User: The target is a DUF2787 domain-containing protein: MNRKMTIHQSGLRLSVSQAFLNILYDVLPPHPDIPSATLIHFRDPKYTAEQGGFHPVEIRLLSRPDGWHFDYLTDFSYVGGPWPELEKELDISWRHPYVWHYLMGDIDAEEGSALFELWQRNFIRYWKMKIYTVSVHQER
The starting design is a 72-residue minibinder: MEEKIKQFEEAKDVAERLAAIAEMAAEAAKSPAFSDEEKQKIKEFQDKVAEIVKESDKVGDELVAEIERLAQ

Predicted complex (target, then binder):
């Protein structure tokens, strides 16, 4: 039986598209036999505070007997100021749960869904543009 | 091609920030403290932001299509 493990949401129910899930399936390692976490980084290697570029994304997934489960999704940007540092911009936790955006603060999934959908559409575009270097780290 | 991708990145960043600001304004405008005139101006701002987002989507989709065509 040749079967791809599904990716599940619990705690939150956001409008996650099949195109987004397909990107994750393409980069995820085989589902491990034991409970663990997998951390995926999508990075534009040219992104700097001075030159701009595409914002890095970190997604953490948990392996469970029934497949993968979203843990969190965070993107980052250089926010302004005299000492620009990479800061969280959109931060979604399925486990706690919360949706947070640096301009809106903590928001519920309904209020955040339009922003998430716009973010997701653009992320898919960047993937198709081959912007990202991807790294995957499995935790023990 | 890199210049077009960078221009799109800058445009989408502006569009995403405006969308967040428009959502904040719309939420605040639910307060009865806002006049009908003020609520109408916020609605007009939301509509303008929606047009900016729509144009950004169109540019992004066209750019992806061009990149995919060149990769064939």
């Amino acid at each position: 039986m040749n079967r791809k493990m599904t990716i599940h949401q619990s705690g939150l129910r956001l409008s996650v598209s099949q195109a987004f899930l397909n990107i994750l399936y393409d980069v995820l390692p085989p589902h491990p036999d034991i409970p663990s976490a997998t951390l995926i980084h999508f990075r534009d290697p040219k992104y700097t505070a001075e030159q701009g570029g595409f914002h890095p994304v970190e997604i953490r997934l948990l392996s469970r007997p029934d497949g993968w489960h979203f843990d969190y999704l965070t993107d980052f940007s250089y926010v302004g100021g005299p000492w620009p540092e990479l800061e969280k911009e959109l931060d979604i936790s399925w486990r706690h749960p919360y949706v947070w955006h640096y301009l809106m603060g903590d928001i519920d999934a309904e209020e955040g869904s339009a922003l998430f959908e716009l973010w997701q559409r653009n992320f898919i575009r960047y993937w198709k543009m081959k912007i990202y270097t991807v790294s995957v780290h499995q935790e023990r | 091609m890199e210049e077009k991708i960078k221009q799109f990145e800058e445009a989408k960043d502006v569009a995403e920030r405006l969308a967040a600001i428009a959502e904040m304004a719309a939420e605040a405008a639910k307060s009865p403290a806002f006049s009908d005139e003020e609520k109408q101006k916020i609605k007009e701002f939301q509509d303008k932001v929606a047009e900016i987002v729509k144009e950004s989507d169109k540019v992004g989709d066209e750019l992806v299509a061009e990149i995919e065509r060149l990769a064939q």
How does it sit on the target?

Reply: Two helices form the interface. On the binder's helix 1, E2 pairs with target K46, I5 rests on target F54, F8 lies against target R125, Y126 and M129, and A20 meets target L103 and M104. On helix 2, D57 and D61 form salt bridges to target arginines, while L63, V64 and I67 gather around target M129. All structures and binding outcomes here are computed predictions, not measurements.

User: Does E9->G + E27->Q make the binder bind better?

Reply: Yes, predicted binding goes up. On helix 1, G9 gives up most of the glutamate's contact with target G53 and F54, while Q27 rests against target E111 without the former charge repulsion. Binder R17 gains a salt bridge to target E89, and binder K12 loses its hydrogen bond to target Y126. Charge relief may help, but neither swap is tested alone. This becomes the working design.

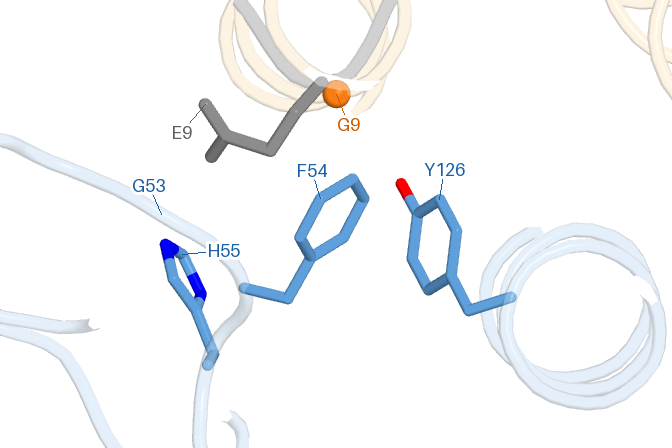
E9->G, with the old side chain gray, the new residue orange, and target G53, F54, H55 and Y126 blue. Here and below, any dashes link polar atoms that lie close in one sampled model; the description keeps to bonds found in a majority of the models.

User: Tell me if D13->S compromises binding.

Reply: Yes, predicted binding is compromised. D13 on helix 1 only grazes target G53 and H55, whereas serine hydrogen-bonds to H55. Binder E16 and R17 also add contacts with target N122 and S77, respectively. These gains don't explain the decline, and D13 stays.

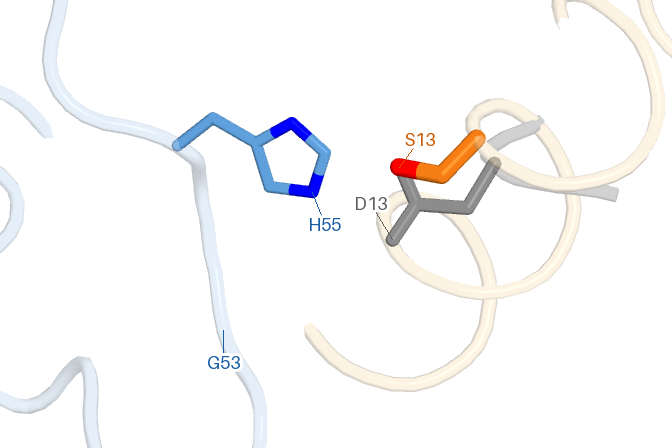
D13->S beside target G53 and H55.

User: Would you expect E23->A to loosen the binder's hold?

Reply: No, the modelled hold tightens greatly. E23 on helix 1 lies against target M104 but brings its negative charge near target E111. Alanine just brushes target I107 and E111. Removing the repulsion and bulk probably outweighs the lost packing and a lost hydrogen bond from binder R17 to target Y102. A23 joins the working design.

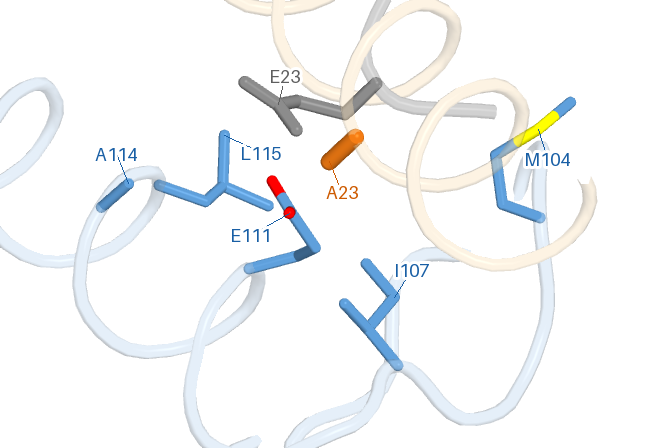
E23->A among target M104, I107, E111 and L115.

User: Does K12->R + E68->K improve binding?

Reply: No, predicted binding stays about the same. On helix 1, K12 leans on target Y126; arginine instead hydrogen-bonds to target N122 but approaches the target's positive R121 and R125. On helix 2, position 68 loses a faint contact with target K128. Binder E16 also ends up near the target's acidic D75 and E89. Gains and costs may cancel, and neither swap is kept.

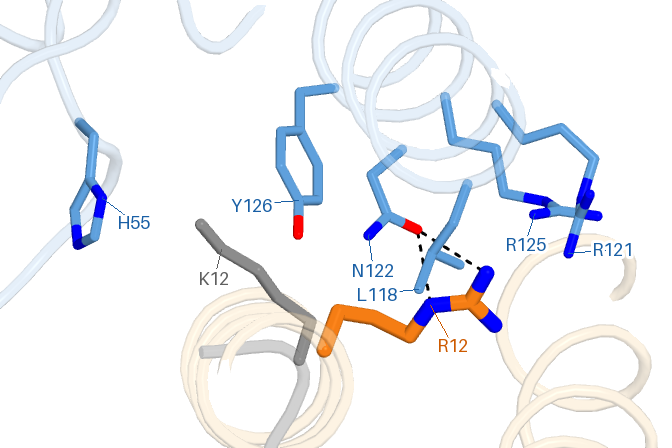
K12->R near target R121, N122, R125 and Y126.

User: Tell me whether D57->Y harms binding.

Reply: Yes, predicted binding suffers severely. D57 on helix 2 forms salt bridges with target R121 and R125, and with tyrosine the binder cannot be placed reliably. A bulky, neutral ring presumably cannot replace a compact acid that pairs with two arginines. D57 stays.

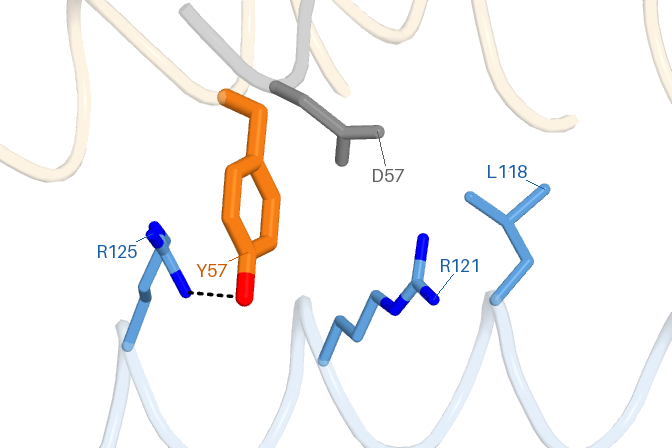
D57->Y beside target L118, R121 and R125.

User: Would F8->L + A20->V loosen the hold?

Reply: Yes, it is predicted to loosen. On helix 1, F8 spans target R125, Y126 and M129, while leucine reaches only M129. V20 keeps alanine's contacts with target H101 and L115 and adds L103 and M104. Binder D13 loses its hydrogen bond to target H55 and nears target E89, and binder I21 leaves target L103. Losing the ring could be the cost, though this pair alone can't show that. Both swaps are dropped.

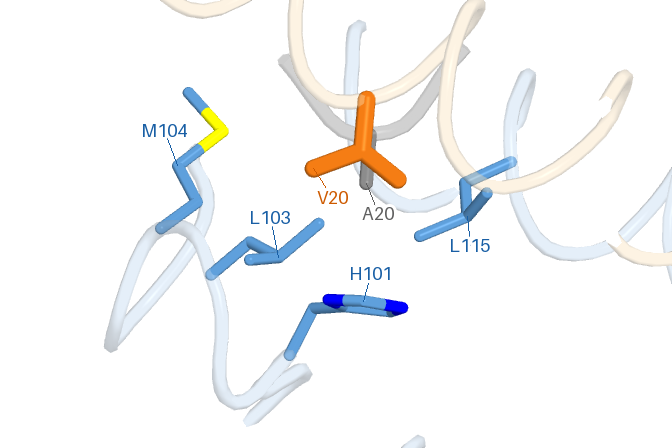
A20->V, made alongside F8->L, with target H101, L103, M104 and L115.

User: Does A20->V alone bind better?

Reply: No, computed binding is about the same. Valine adds target L103 to alanine's contacts, and binder Q27 reaches target M104, but binder I21 again leaves L103. Since valine is tolerated, F8->L is the likelier cause of the previous decline. The working design keeps A20.

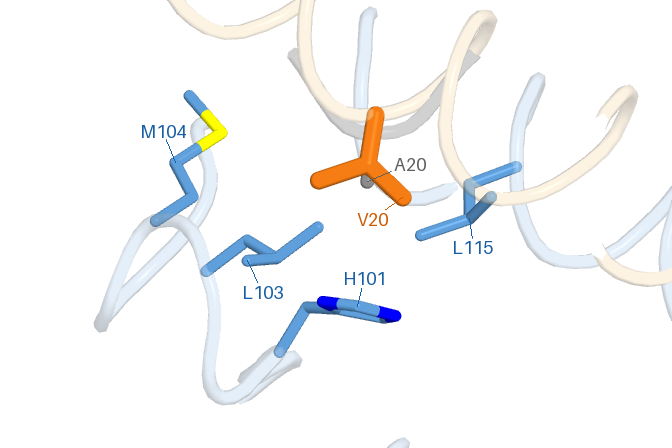
A20->V among target H101, L103, M104 and L115.

User: Tell me if D13->S + K30->E compromises binding.

Reply: Yes, the predicted loss is large. On helix 1, S13 keeps a hydrogen bond to target H55 but no longer packs against it. E30 forfeits lysine's salt bridges to target D108 and E110, and that acidic patch plausibly repels it. D13->S was already unfavorable in an earlier design, so both may contribute. Neither is carried forward.

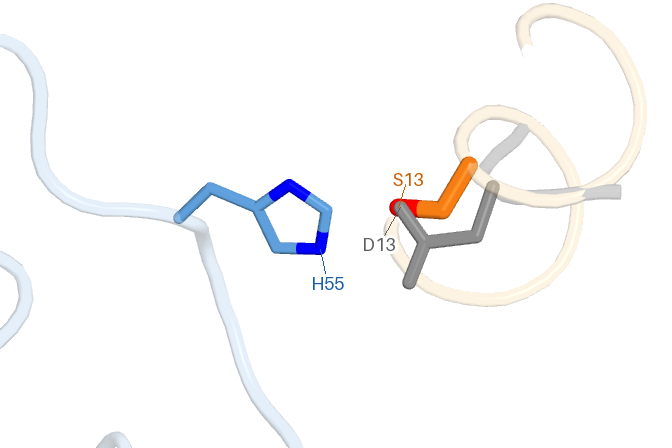
D13->S next to target H55.

User: Would you expect I21->F to weaken the grip?

Reply: No, the modelled grip is essentially unchanged. I21 on helix 1 touches target L103 and M104, while phenylalanine finds no lasting contact. That suggests this packing contributes little. I21 stays.

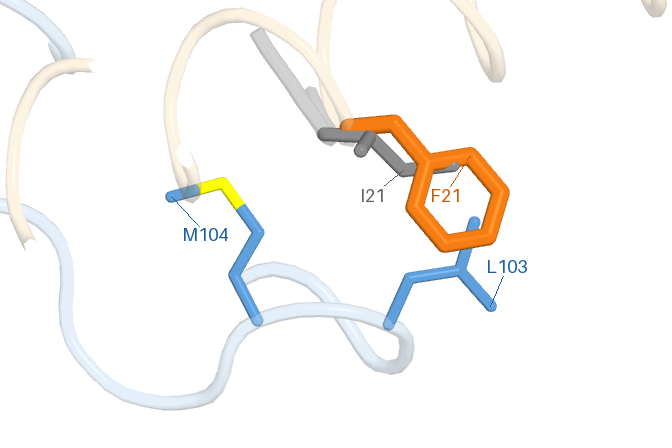
I21->F with target L103 and M104.

User: Does E16->N raise binding?

Reply: No, predicted binding stays roughly level. Asparagine preserves this helix 1 position's hydrogen bond to target N122, although both it and binder V53 lose touch with target L118. The negative charge appears dispensable, but the working design retains E16.

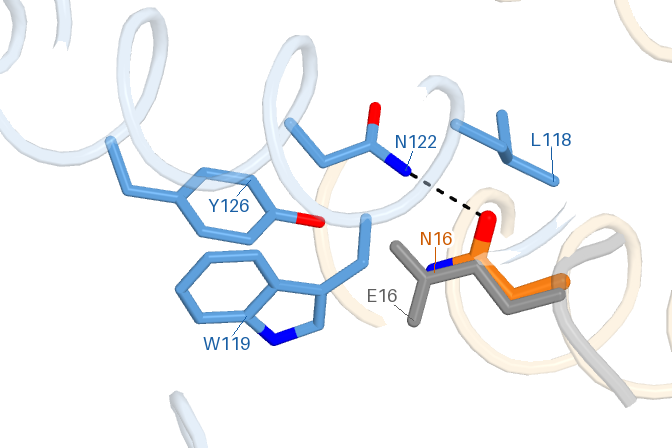
E16->N near target L118, W119, N122 and Y126.

User: Tell me whether R17->K hurts binding.

Reply: Yes, binding is predicted to weaken. R17 on helix 1 hydrogen-bonds to target S77, pairs with E89 and lies against L103; lysine keeps only the L103 contact. Binder D13 also loses its bond to target H55 and sits near target E89. Arginine's broad, branched tip probably links partners that lysine's single amine cannot, so R17 stays.

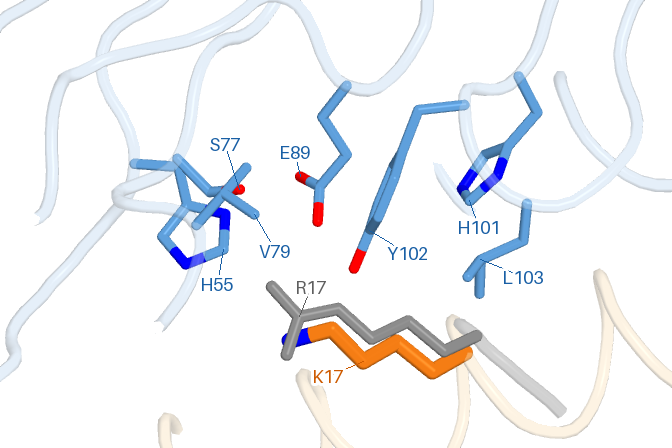
R17->K among target H55, S77, E89 and L103.

User: Would A19->F loosen the hold?

Reply: No, the computed hold is much the same. A19 on helix 1 scarcely reaches target L115 and L118, while phenylalanine settles against both and target A114. There seems to be room for a ring, but the added contact brings no clear benefit, and the swap is left out.

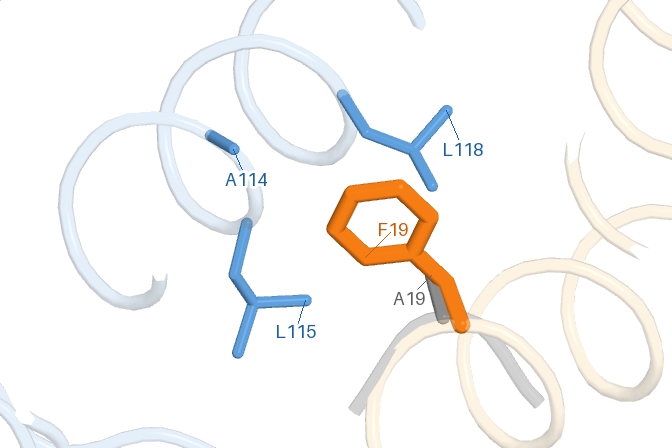
A19->F beside target A114, L115 and L118.

User: Does G60->E make it bind better?

Reply: No, it is predicted to bind far worse. G60 on helix 2 lightly touches target R125 and M129, and the glutamate design has no dependable bound arrangement. An acid near arginine might seem attractive, but the helix probably lies too close to the target to fit that side chain. G60 stays.

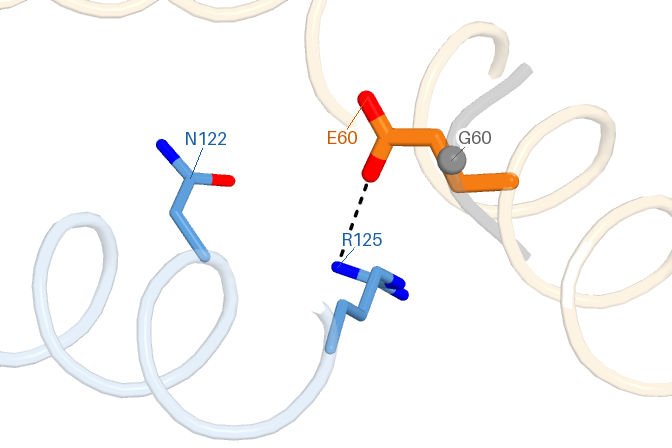
G60->E near target N122 and R125.

User: Tell me if K30->Q compromises binding.

Reply: No, predicted binding is intact, even though this helix 1 position loses its salt bridges to target D108 and E110. They seem dispensable, so the large drop with D13->S + K30->E more likely reflects the added negative charge, the serine, or both. K30 remains.

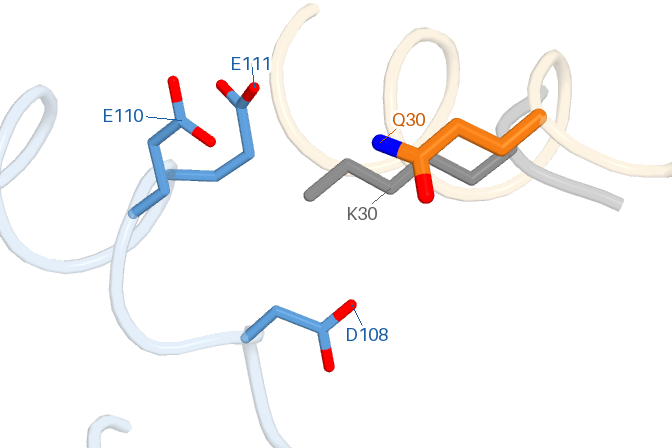
K30->Q with target D108, E110 and E111.

User: Would you expect A23->N to loosen the hold?

Reply: Yes, the modelled hold loosens. Alanine on helix 1 only skims target I107 and E111, whereas asparagine presses against target M104 and E111. Both glutamate and neutral asparagine trail alanine, suggesting that size or polarity matters here beyond charge. A23 stays.

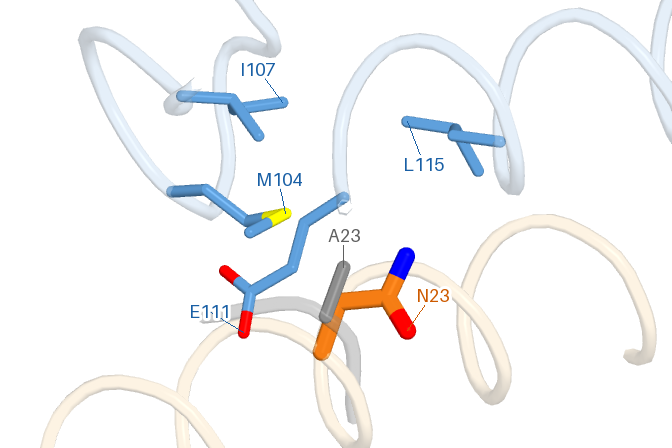
A23->N among target M104, I107, E111 and L115.

User: Does K12->S improve binding?

Reply: Yes, predicted binding rises. Lysine on helix 1 rests against target Y126, while serine hydrogen-bonds to it. A short, neutral side chain may suit a site near target R121 and R125 better than lysine or arginine does. The gain comes despite binder D13 nearing the like-charged target E89, and S12 enters the working design.

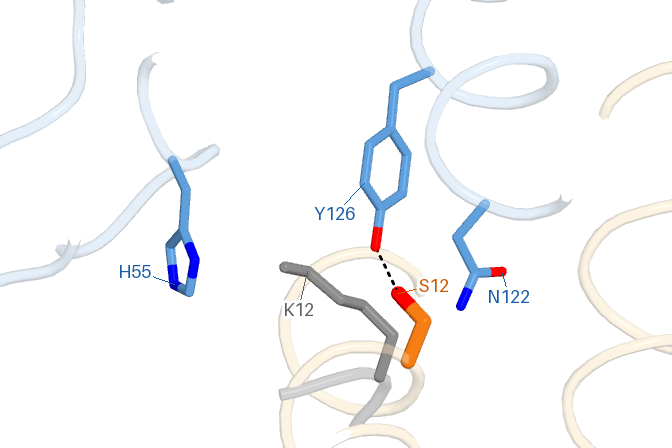
K12->S beside target H55, N122 and Y126.

User: Which design is best overall?

Reply: The one carrying E9->G + K12->S + E23->A + E27->Q, which is predicted to bind far better than the start, with a confidently modelled interface.

Its sequence is: MEEKIKQFGEASDVAERLAAIAAMAAQAAKSPAFSDEEKQKIKEFQDKVAEIVKESDKVGDELVAEIERLAQ

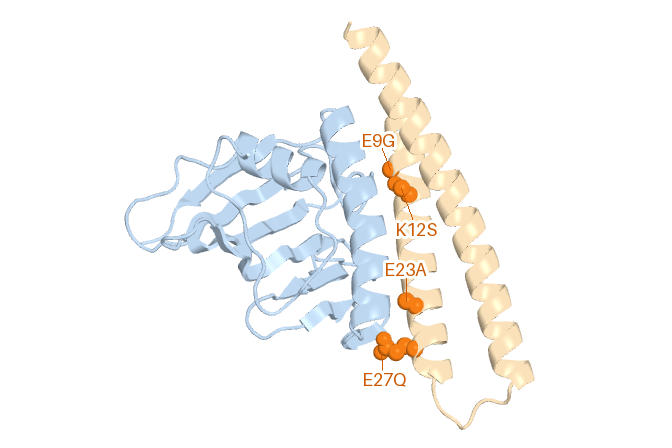
The final complex, with the target pale blue, the binder pale orange and side chains that differ from the start as orange spheres.

User: What does this target want from a binder?

Reply: On helix 2, the predictions favor a compact acid at 57 facing target R121 and R125, and glycine at 60. Binder D61 and the hydrophobic L63, V64 and I67 complete that face, though no swap tests them.

On helix 1, they favor a small hydrogen-bonding residue at 12 for target Y126, aspartate over serine at 13, arginine at 17 for target S77 and E89, and alanine at 23. An aromatic ring at 8 probably matters too, while G9 and Q27 are supported only as a pair. Binder positions 16, 19, 20, 21 and 30 each tolerate a swap without clear gain.

The predictions argue against tyrosine at 57, glutamate at 60, lysine at 17 and larger polar residues at 23, and probably against acids facing the target's D108, E110 and E111.